# Fitting a minibinder to the surface of UreE

An arginine on a β-strand sat at the heart of this site on the urease accessory protein UreE from Nitrososphaerota, touched by three aromatic side chains of a 73-residue minibinder. All structures and binding effects described here were model predictions, and experiments might show otherwise.

Target sequence: MLRITSISGNIHDGRPHDADSEHLCMSRTELEKSRLRRETDGGTDVGLSLDPGMTLRDGDILAGGKRPIIIRQLAERVISVKLDDPGMRVLAGHIIGNRHRPIAVENDVIYFPAQADSELEVFEKLFAGIGATLSMEKRVFTPHTGAEIHEH

Starting binder sequence: NERRRLLERLARRLYREARRRGWWDGDEEEFYRIADEFFEDEFGDDWGWPDEDNFEKLVEYFIHFLRRYRRRQ

Predicted structure:
Amino acid sequence: MLRITSISGNIHDGRPHDADSEHLCMSRTELEKSRLRRETDGGTDVGLSLDPGMTLRDGDILAGGKRPIIIRQLAERVISVKLDDPGMRVLAGHIIGNRHRPIAVENDVIYFPAQADSELEVFEKLFAGIGATLSMEKRVFTPHTGAEIHEH
Amino acid sequence: NERRRLLERLARRLYREARRRGWWDGDEEEFYRIADEFFEDEFGDDWGWPDEDNFEKLVEYFIHFLRRYRRRQ
């Protein structure tokens, strides 16, 4: 087992990385863990043992094995909400927040994770009359508001 | 076994600490079920054992676990 106690870097910081790397695909909820045991796509048995509160992000680089290991966040089901009116976007965010869902905003589109495919119709009904266009997507989701809202 | 006794001892220490710091005022048996889940999730048999001599680090791991646990309830 390759024991990992620190992060060497991140591919999004602009440093080039060799094509000869392994990948560890993790869900958003797995990325929240400081301790986790997983196998890479190259068969490397990895034991993650980061300091408390330290977590992985998409693109993080783990060193110490024969090849670099790149962390890749899995896509998940998300609902997108398109609204032209900024005031209506605030209302949509309030409605989603009342259901205890994290949100992200990108290019004036609100995204939030869906628990089932059937939820698209539920939220279409909730947003009826405010001019929203909703769709279901498979997407890498990073909460804009962060995971620690209630810790403040 | 020796590991199980260690984990039971650590769970009792975690419970006392959680009560002392005020982040647990619920049922004691429920706390031990949560602690068992914590140890299974973050200190599985093949990872090795929690370090009893570094209890403050264990408390910090547990606090982050408990925050995630509560968000899912």
């Amino acid at each position: 087992m390759l024991r990992i106690t620190s992060i060497s870097g991140n591919i999004h910081d602009g440093r080039p990385h060799d094509a000869d790397s392994e990948h560890l695909c993790m869900s958003r909820t797995e990325l929240e863990k400081s301790r986790l045991r997983r196998e890479t796509d190259g068969g490397t048995d990895v034991g993650l043992s980061l300091d408390p509160g330290m977590t992985l992000r998409d693109g993080d680089i783990l060193a110490g094995g024969k090849r670099p290991i790149i962390i890749r966040q899995l896509a998940e089901r998300v609902i997108s909400v398109k609204l032209d009116d900024p005031g209506m976007r605030v209302l949509a965010g309030h409605i989603i927040g009342n259901r205890h869902r994290p949100i992200a905003v990108e290019n004036d589109v609100i995204y939030f994770p869906a628990q089932a495919d059937s939820e698209l119709e539920v939220f279409e009904k909730l947003f009826a009359g405010i001019g929203a266009t909703l769709s279901m997507e498979k997407r890498v989701f990073t909460p804009h508001t962060g995971a620690e809202i209630h810790e403040h | 076994n020796e590991r199980r006794r260690l984990l039971e001892r650590l769970a009792r220490r975690l419970y006392r600490e959680a009560r002392r710091r005020g982040w647990w005022d619920g049922d004691e048996e429920e706390f031990y079920r949560i602690a068992d889940e914590f140890f299974e999730d973050e200190f599985g048999d093949d990872w090795g054992w929690p370090d009893e001599d570094n209890f403050e680090k264990l408390v910090e791991y547990f606090i982050h676990f408990l925050r995630r646990y509560r968000r899912r309830q």

That arginine was the target's Arg35, and the binder met it with Phe43 and Trp47 from a loop and Tyr61 from its third helix. The same helix ran past the target's Asp51, Pro52 and Gly53 to reach Glu32 and Lys33. Each mutant was made from the working design, meaning the best one so far, and compared with it.

## The loop beside the target's Arg35

The first mutant put tryptophan in place of the binder's Phe43 and serine in place of Asp46. Phe43 had rested against the target's Arg35, while Asp46 had formed a backbone hydrogen bond with its Arg37. The mutant was expected to bind about as tightly as the working design, and was set aside. Trp43 still lay against Arg35, but Ser46 only grazed Arg37. Unless the two changes offset each other, the larger ring added little and the hydrogen bond was dispensable.

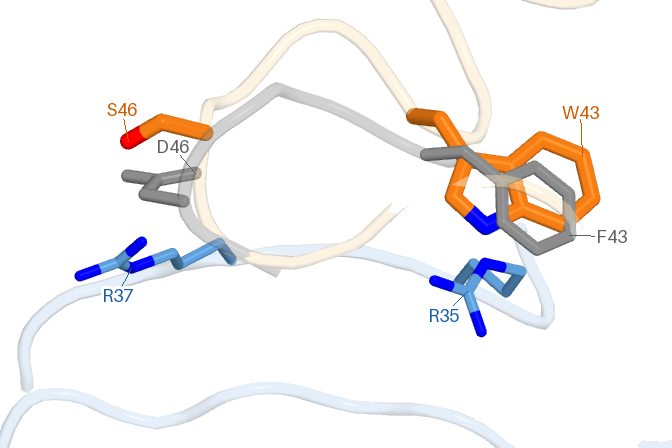
Tryptophan in place of Phe43 and serine in place of Asp46, with old side chains in gray, new ones in orange and the target's Arg35 and Arg37 in blue. Each close-up shows one of several predicted models, with close polar atoms joined by dashes; the text counts only contacts that most of the models share.

Next came lysine in place of Trp47, with asparagine in place of Arg67. The tryptophan had spread across the target's Arg35, Leu36, Arg37, Gly47 and Leu48, whereas Arg67 had merely brushed its Glu151. The pair seemed to diminish predicted affinity and was dropped. This mutant could not be placed reliably on the target, so its contacts were unknown. Trading a broad ring for a positive charge between two target arginines was the likelier cause, although neither change was tried alone.

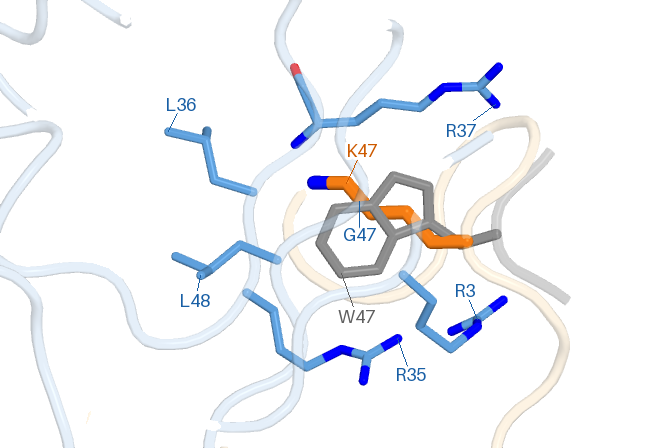
Lysine in place of Trp47, overlaid on the working design's pose among the target's Arg3, Arg35, Leu36, Arg37, Gly47 and Leu48.

## The helix over the target's Pro52

Glutamine was then tried in place of Glu60, a third-helix residue that leaned on the target's Pro52. For this mutant, predicted binding improved, and it became the working design. Gln60 touched the same proline, so the contacts offered no explanation. Glutamine has nearly the shape of glutamate without the charge, which may have suited a nonpolar ring next to the target's acidic Asp51.

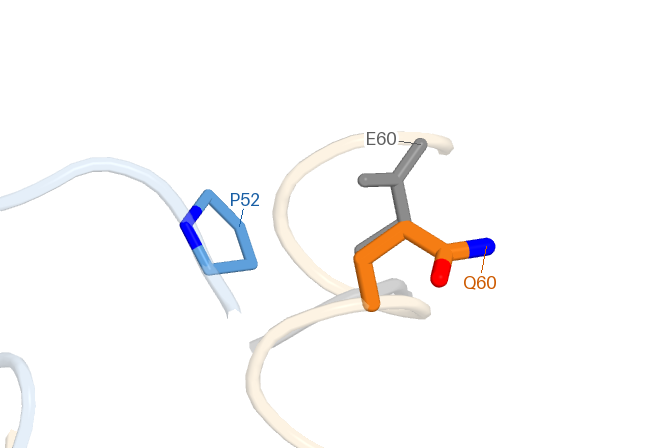
Glutamine in place of Glu60, beside the target's Pro52.

On the same helix, a mutant combined tyrosine in place of Lys57 with alanine in place of His64. Lys57 had formed a salt bridge with the target's Asp51 and touched Pro52, and His64 had covered Pro52 and Gly53. One would have expected far weaker binding from this mutant, and it was discarded. No dependable pose emerged. Tyrosine cannot form the salt bridge and alanine is too short to stand in for a ring, so either loss, or both, could have loosened the hold on this target loop.

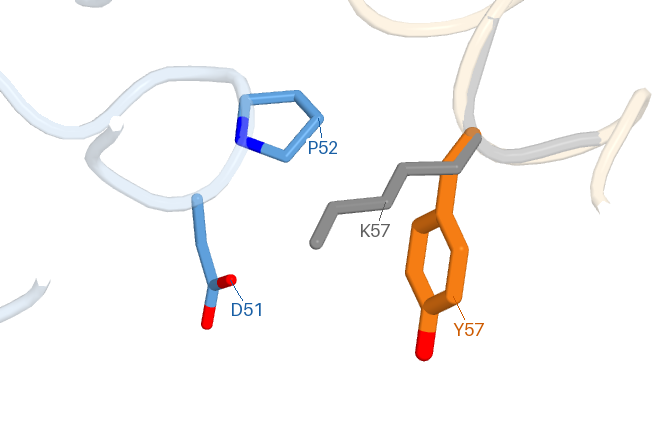
Tyrosine in place of Lys57, overlaid on the working design's pose near the target's Asp51 and Pro52.

## The target's basic patch

Back in the binder's loop, glycine went in place of Asp46, the residue with a backbone hydrogen bond to the target's Arg37. The change seemed to leave computed affinity intact, and the working design kept its aspartate. Gly46 made no lasting contact. Like the earlier serine, it suggested that position 46 contributed little at this stage.

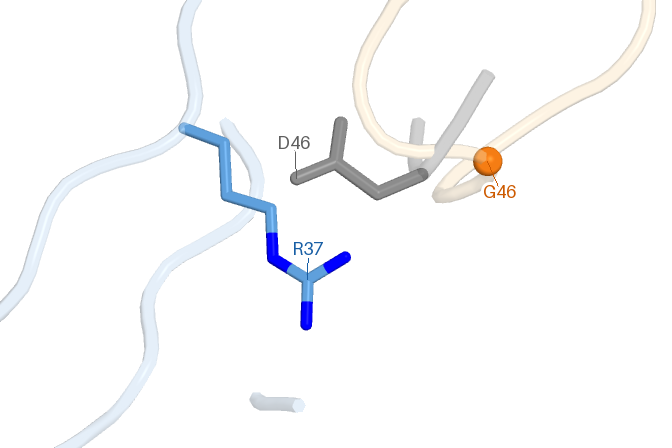
Glycine in place of Asp46, near the target's Arg37.

The binder's second helix received glycine in place of Asp41 and aspartate in place of Glu42. Asp41 had formed a salt bridge with the target's Lys33, and Glu42 had touched Arg35 and made a backbone hydrogen bond to it. Modelled binding persisted essentially unchanged, and neither change was kept. The salt bridge vanished, Asp42 retained only the hydrogen bond, and the binder's Trp47 regained a contact with the target's Leu36 seen in the starting design. Salt bridges on a protein surface often yield little because water competes for both charges, which may have applied here.

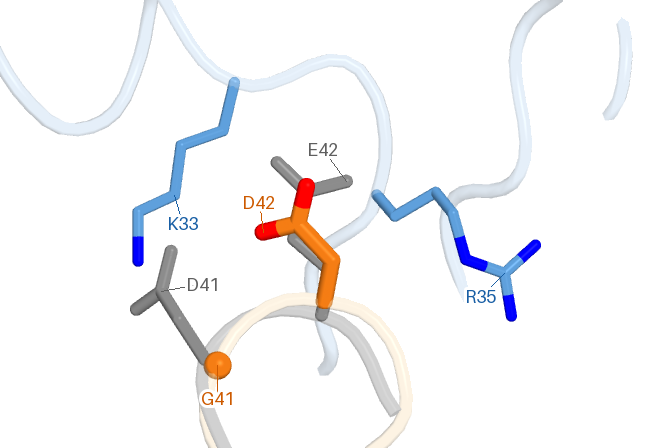
Aspartate in place of Glu42 and glycine in place of Asp41, with the target's Lys33 and Arg35.

The next mutant carried glutamate in place of Gly48, a loop residue that had no consistent contact with UreE. It was expected to bind more tightly and became the working design. Glu48 formed salt bridges with the target's Arg3 and Arg35 and a hydrogen bond with its Ser49. The likely benefit was that a position with no side chain now offered a carboxylate to two positive charges, right beside the binder's Trp47.

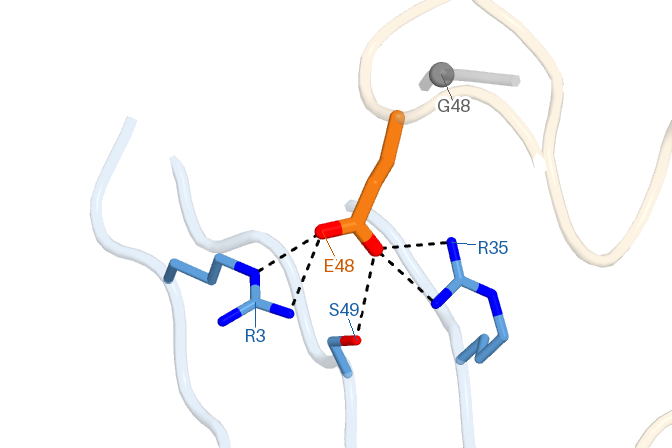
Glutamate in place of Gly48, with the target's Arg3, Arg35 and Ser49.

## The target's Asp51 and the binder's outer surface

Serine in place of Asp45 was paired with leucine in place of Lys57. Asp45 had not engaged the target steadily, while Lys57 had bridged to its Asp51 and lain against Pro52. The changes seemed to diminish predicted affinity sharply and were rejected. The mutant's position on the target was too uncertain to read contacts from. Leucine could plausibly pack against a proline but could not pair with an aspartate. Both mutants lacking Lys57 had now fared very poorly, which implicated its charge, though each carried a second change.

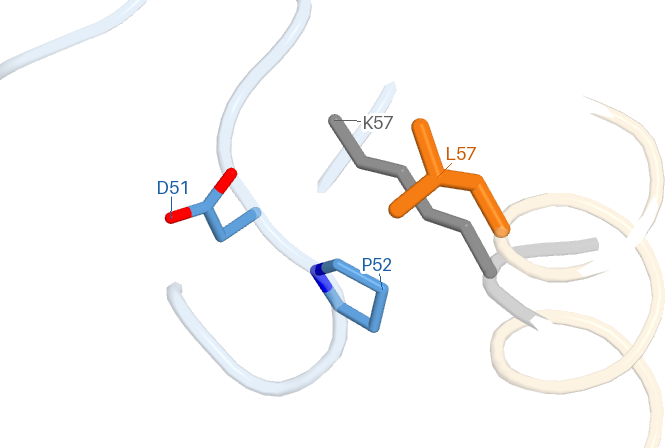
Leucine in place of Lys57, overlaid on the working design's pose beside the target's Asp51 and Pro52.

At the binder's amino terminus, serine went in place of Asn1, which lay away from the target. Predicted binding stayed about the same, and the change was not adopted. Ser1 was also out of reach, as one small polar residue had simply replaced another.

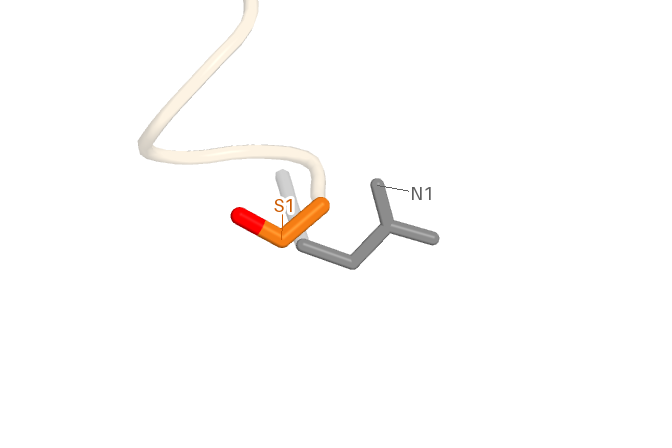
Serine in place of Asn1, with no target residue close enough to show.

Aspartate in place of Asn54 altered a binder loop position that had no regular partner on UreE. This mutant was expected to bind about as tightly as the working design, which was retained. Asp54 found no partner either, so its charge was probably too remote to matter, unlike that of Glu48.

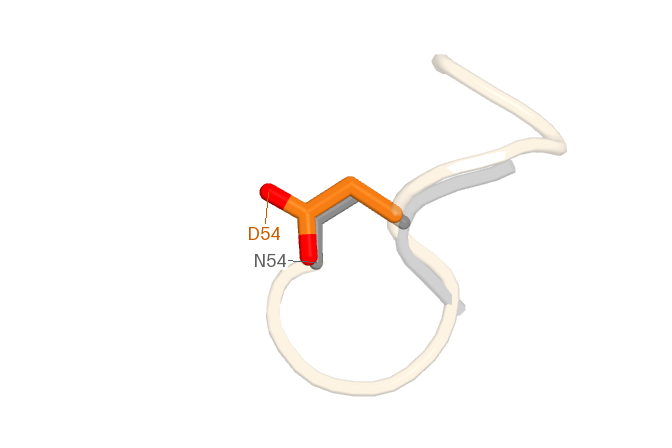
Aspartate in place of Asn54, with no target residue nearby.

Proline was then put in place of Asp27, in another binder loop clear of the interface. It seemed to leave modelled affinity intact, and the working design stayed as it was. Pro27 did not engage the target, and the loop apparently tolerated its more restricted backbone.

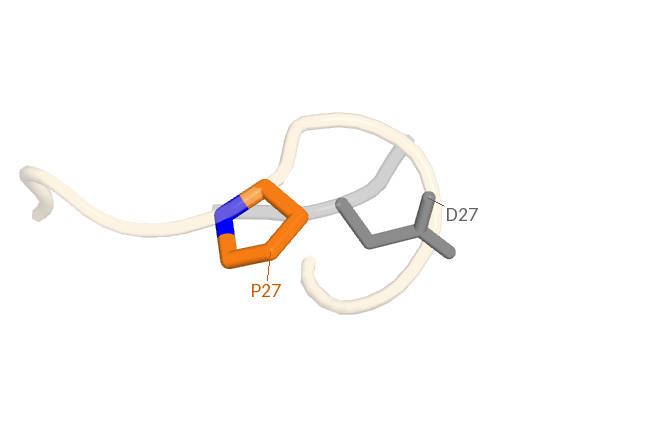
Proline in place of Asp27, with the target too distant to draw.

In the binder's first helix, arginine in place of Glu8 reversed the charge of a residue with no target contact to speak of. Computed binding remained much as before, so this mutant was also set aside. Arg8 stayed off the interface, suggesting that charge mattered little there.

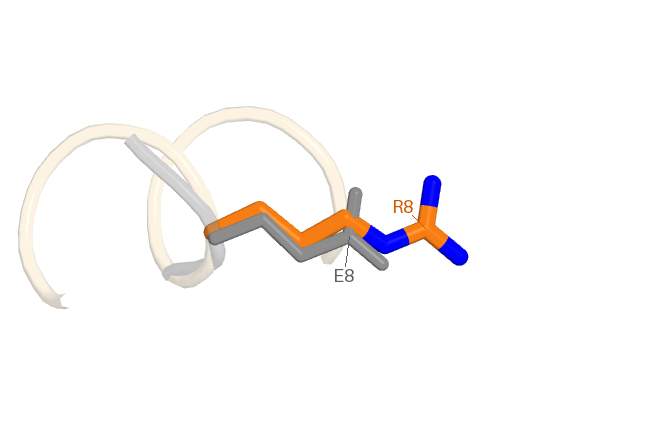
Arginine in place of Glu8, with no target residue in range.

## The target's Glu32 and the scaffold behind the interface

Another mutant had glutamine in place of His64 and threonine in place of Arg71. His64 had sat on the target's Pro52 and Gly53, and Arg71 had formed a salt bridge with its Glu32 and touched Glu151. Far weaker binding was expected, and the mutant was abandoned. It yielded no trustworthy pose. Glutamine lacks the flat ring of histidine, and threonine has neither the reach nor the charge of arginine, but their effects could not be separated.

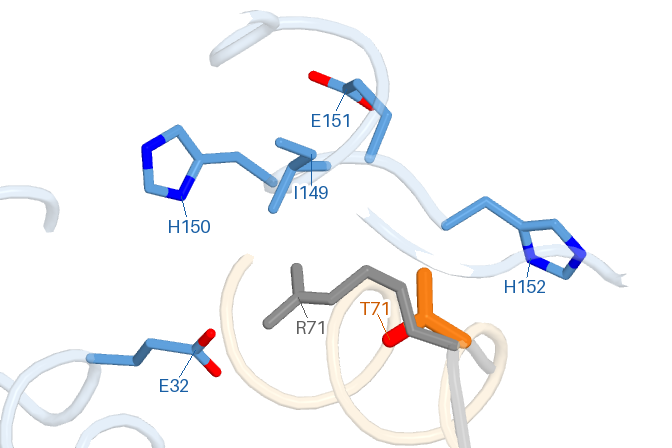
Threonine in place of Arg71, overlaid on the working design's pose near the target's Glu32, Ile149, His150, Glu151 and His152.

Arginine in place of Glu8 then returned, together with proline in place of Gly44. Neither original residue had been in steady contact with UreE. The pair seemed to enhance predicted affinity, and both entered the working design. The new residues made no lasting contacts themselves, but the binder's Asp46 recovered its backbone hydrogen bond to the target's Arg37 and added a salt bridge, while Glu48 settled against the target's Arg3. Because Arg8 alone had made no clear difference, the gain pointed to Pro44, by itself or with Arg8. Proline may have stiffened the loop in a shape that presented its acidic residues well.

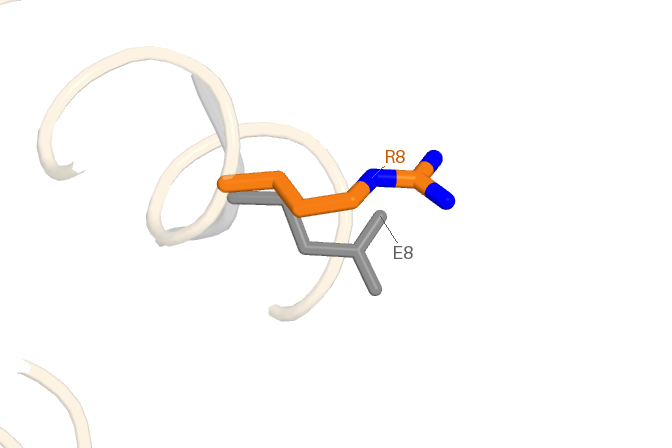
Arginine in place of Glu8, with no target residue near enough to appear.

Serine was next tried in place of Arg68, which had lain along the target's Glu32 and Lys33. Predicted binding deteriorated greatly, and the arginine stayed. No reliable complex was obtained, but this single change tied the loss to one position. Serine was probably too short to cover that surface, and it also removed a positive charge near Glu32.

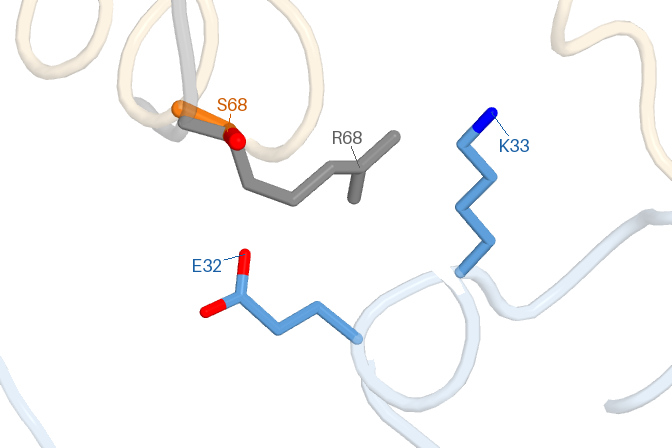
Serine in place of Arg68, overlaid on the working design's pose beside the target's Glu32 and Lys33.

Serine in place of Asn1 and proline in place of Asp27 were then combined, at two positions that had stayed clear of the target. This mutant was expected to bind more tightly and became the working design. Neither new residue engaged UreE, and each alone had made little difference to an earlier working design. The contacts did not explain the gain.

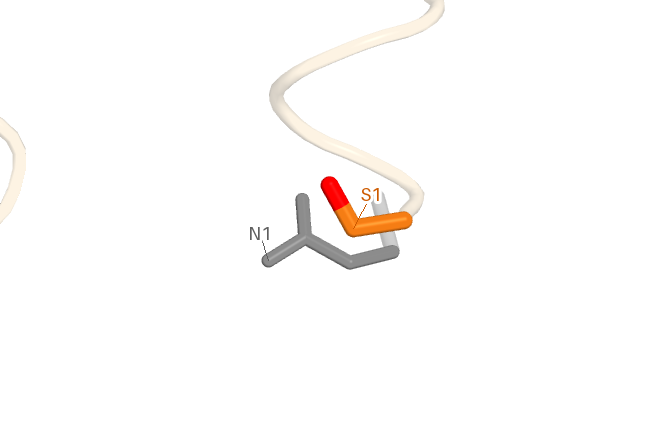
Serine in place of Asn1, with no target residue in view.

## The interface as a whole

The best design carried Ser1, Arg8, Pro27, Pro44, Glu48 and Gln60. It was predicted to bind far better than the starting design, with a confidently modelled interface.

Final binder sequence: SERRRLLRRLARRLYREARRRGWWDGPEEEFYRIADEFFEDEFPDDWEWPDEDNFEKLVQYFIHFLRRYRRRQ

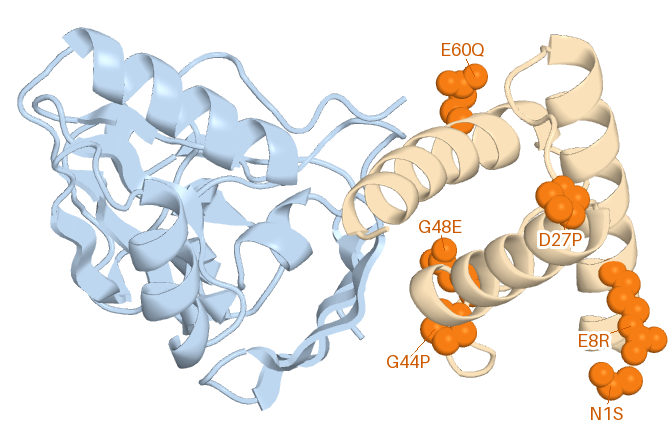
The whole final complex, with the target in pale blue, the binder in pale orange and side chains that differ from the start as orange spheres.

Against the target's arginine-bearing strands, the predictions favored an aromatic, acidic binder loop. Trp47 supplied a broad ring that covered Arg35 and its neighbors and finally reached Met1, while Glu48 paired with the target's Arg3 and Arg35. Proline at binder position 44 appeared to support this arrangement. Position 43 accepted either aromatic residue tried, and positions 41, 42 and 46 tolerated smaller side chains.

Along the binder's third helix, the predictions favored lysine at 57 facing the target's Asp51, neutral glutamine at 60 and histidine at 64 against its Pro52, and long, positive arginines at 68 and 71 beside its Glu32. The evidence for Trp47, Lys57, His64 and Arg71 came from paired changes. The binder's Tyr61, which touched Arg35 and Pro52 and hydrogen-bonded to the backbone of the target's Leu50, was never varied. The changes to avoid, as far as the predictions went, were those that put a positive charge among the target's arginines, returned a negative one beside its Pro52, or stripped the third helix of its histidine ring or its target-facing basic side chains.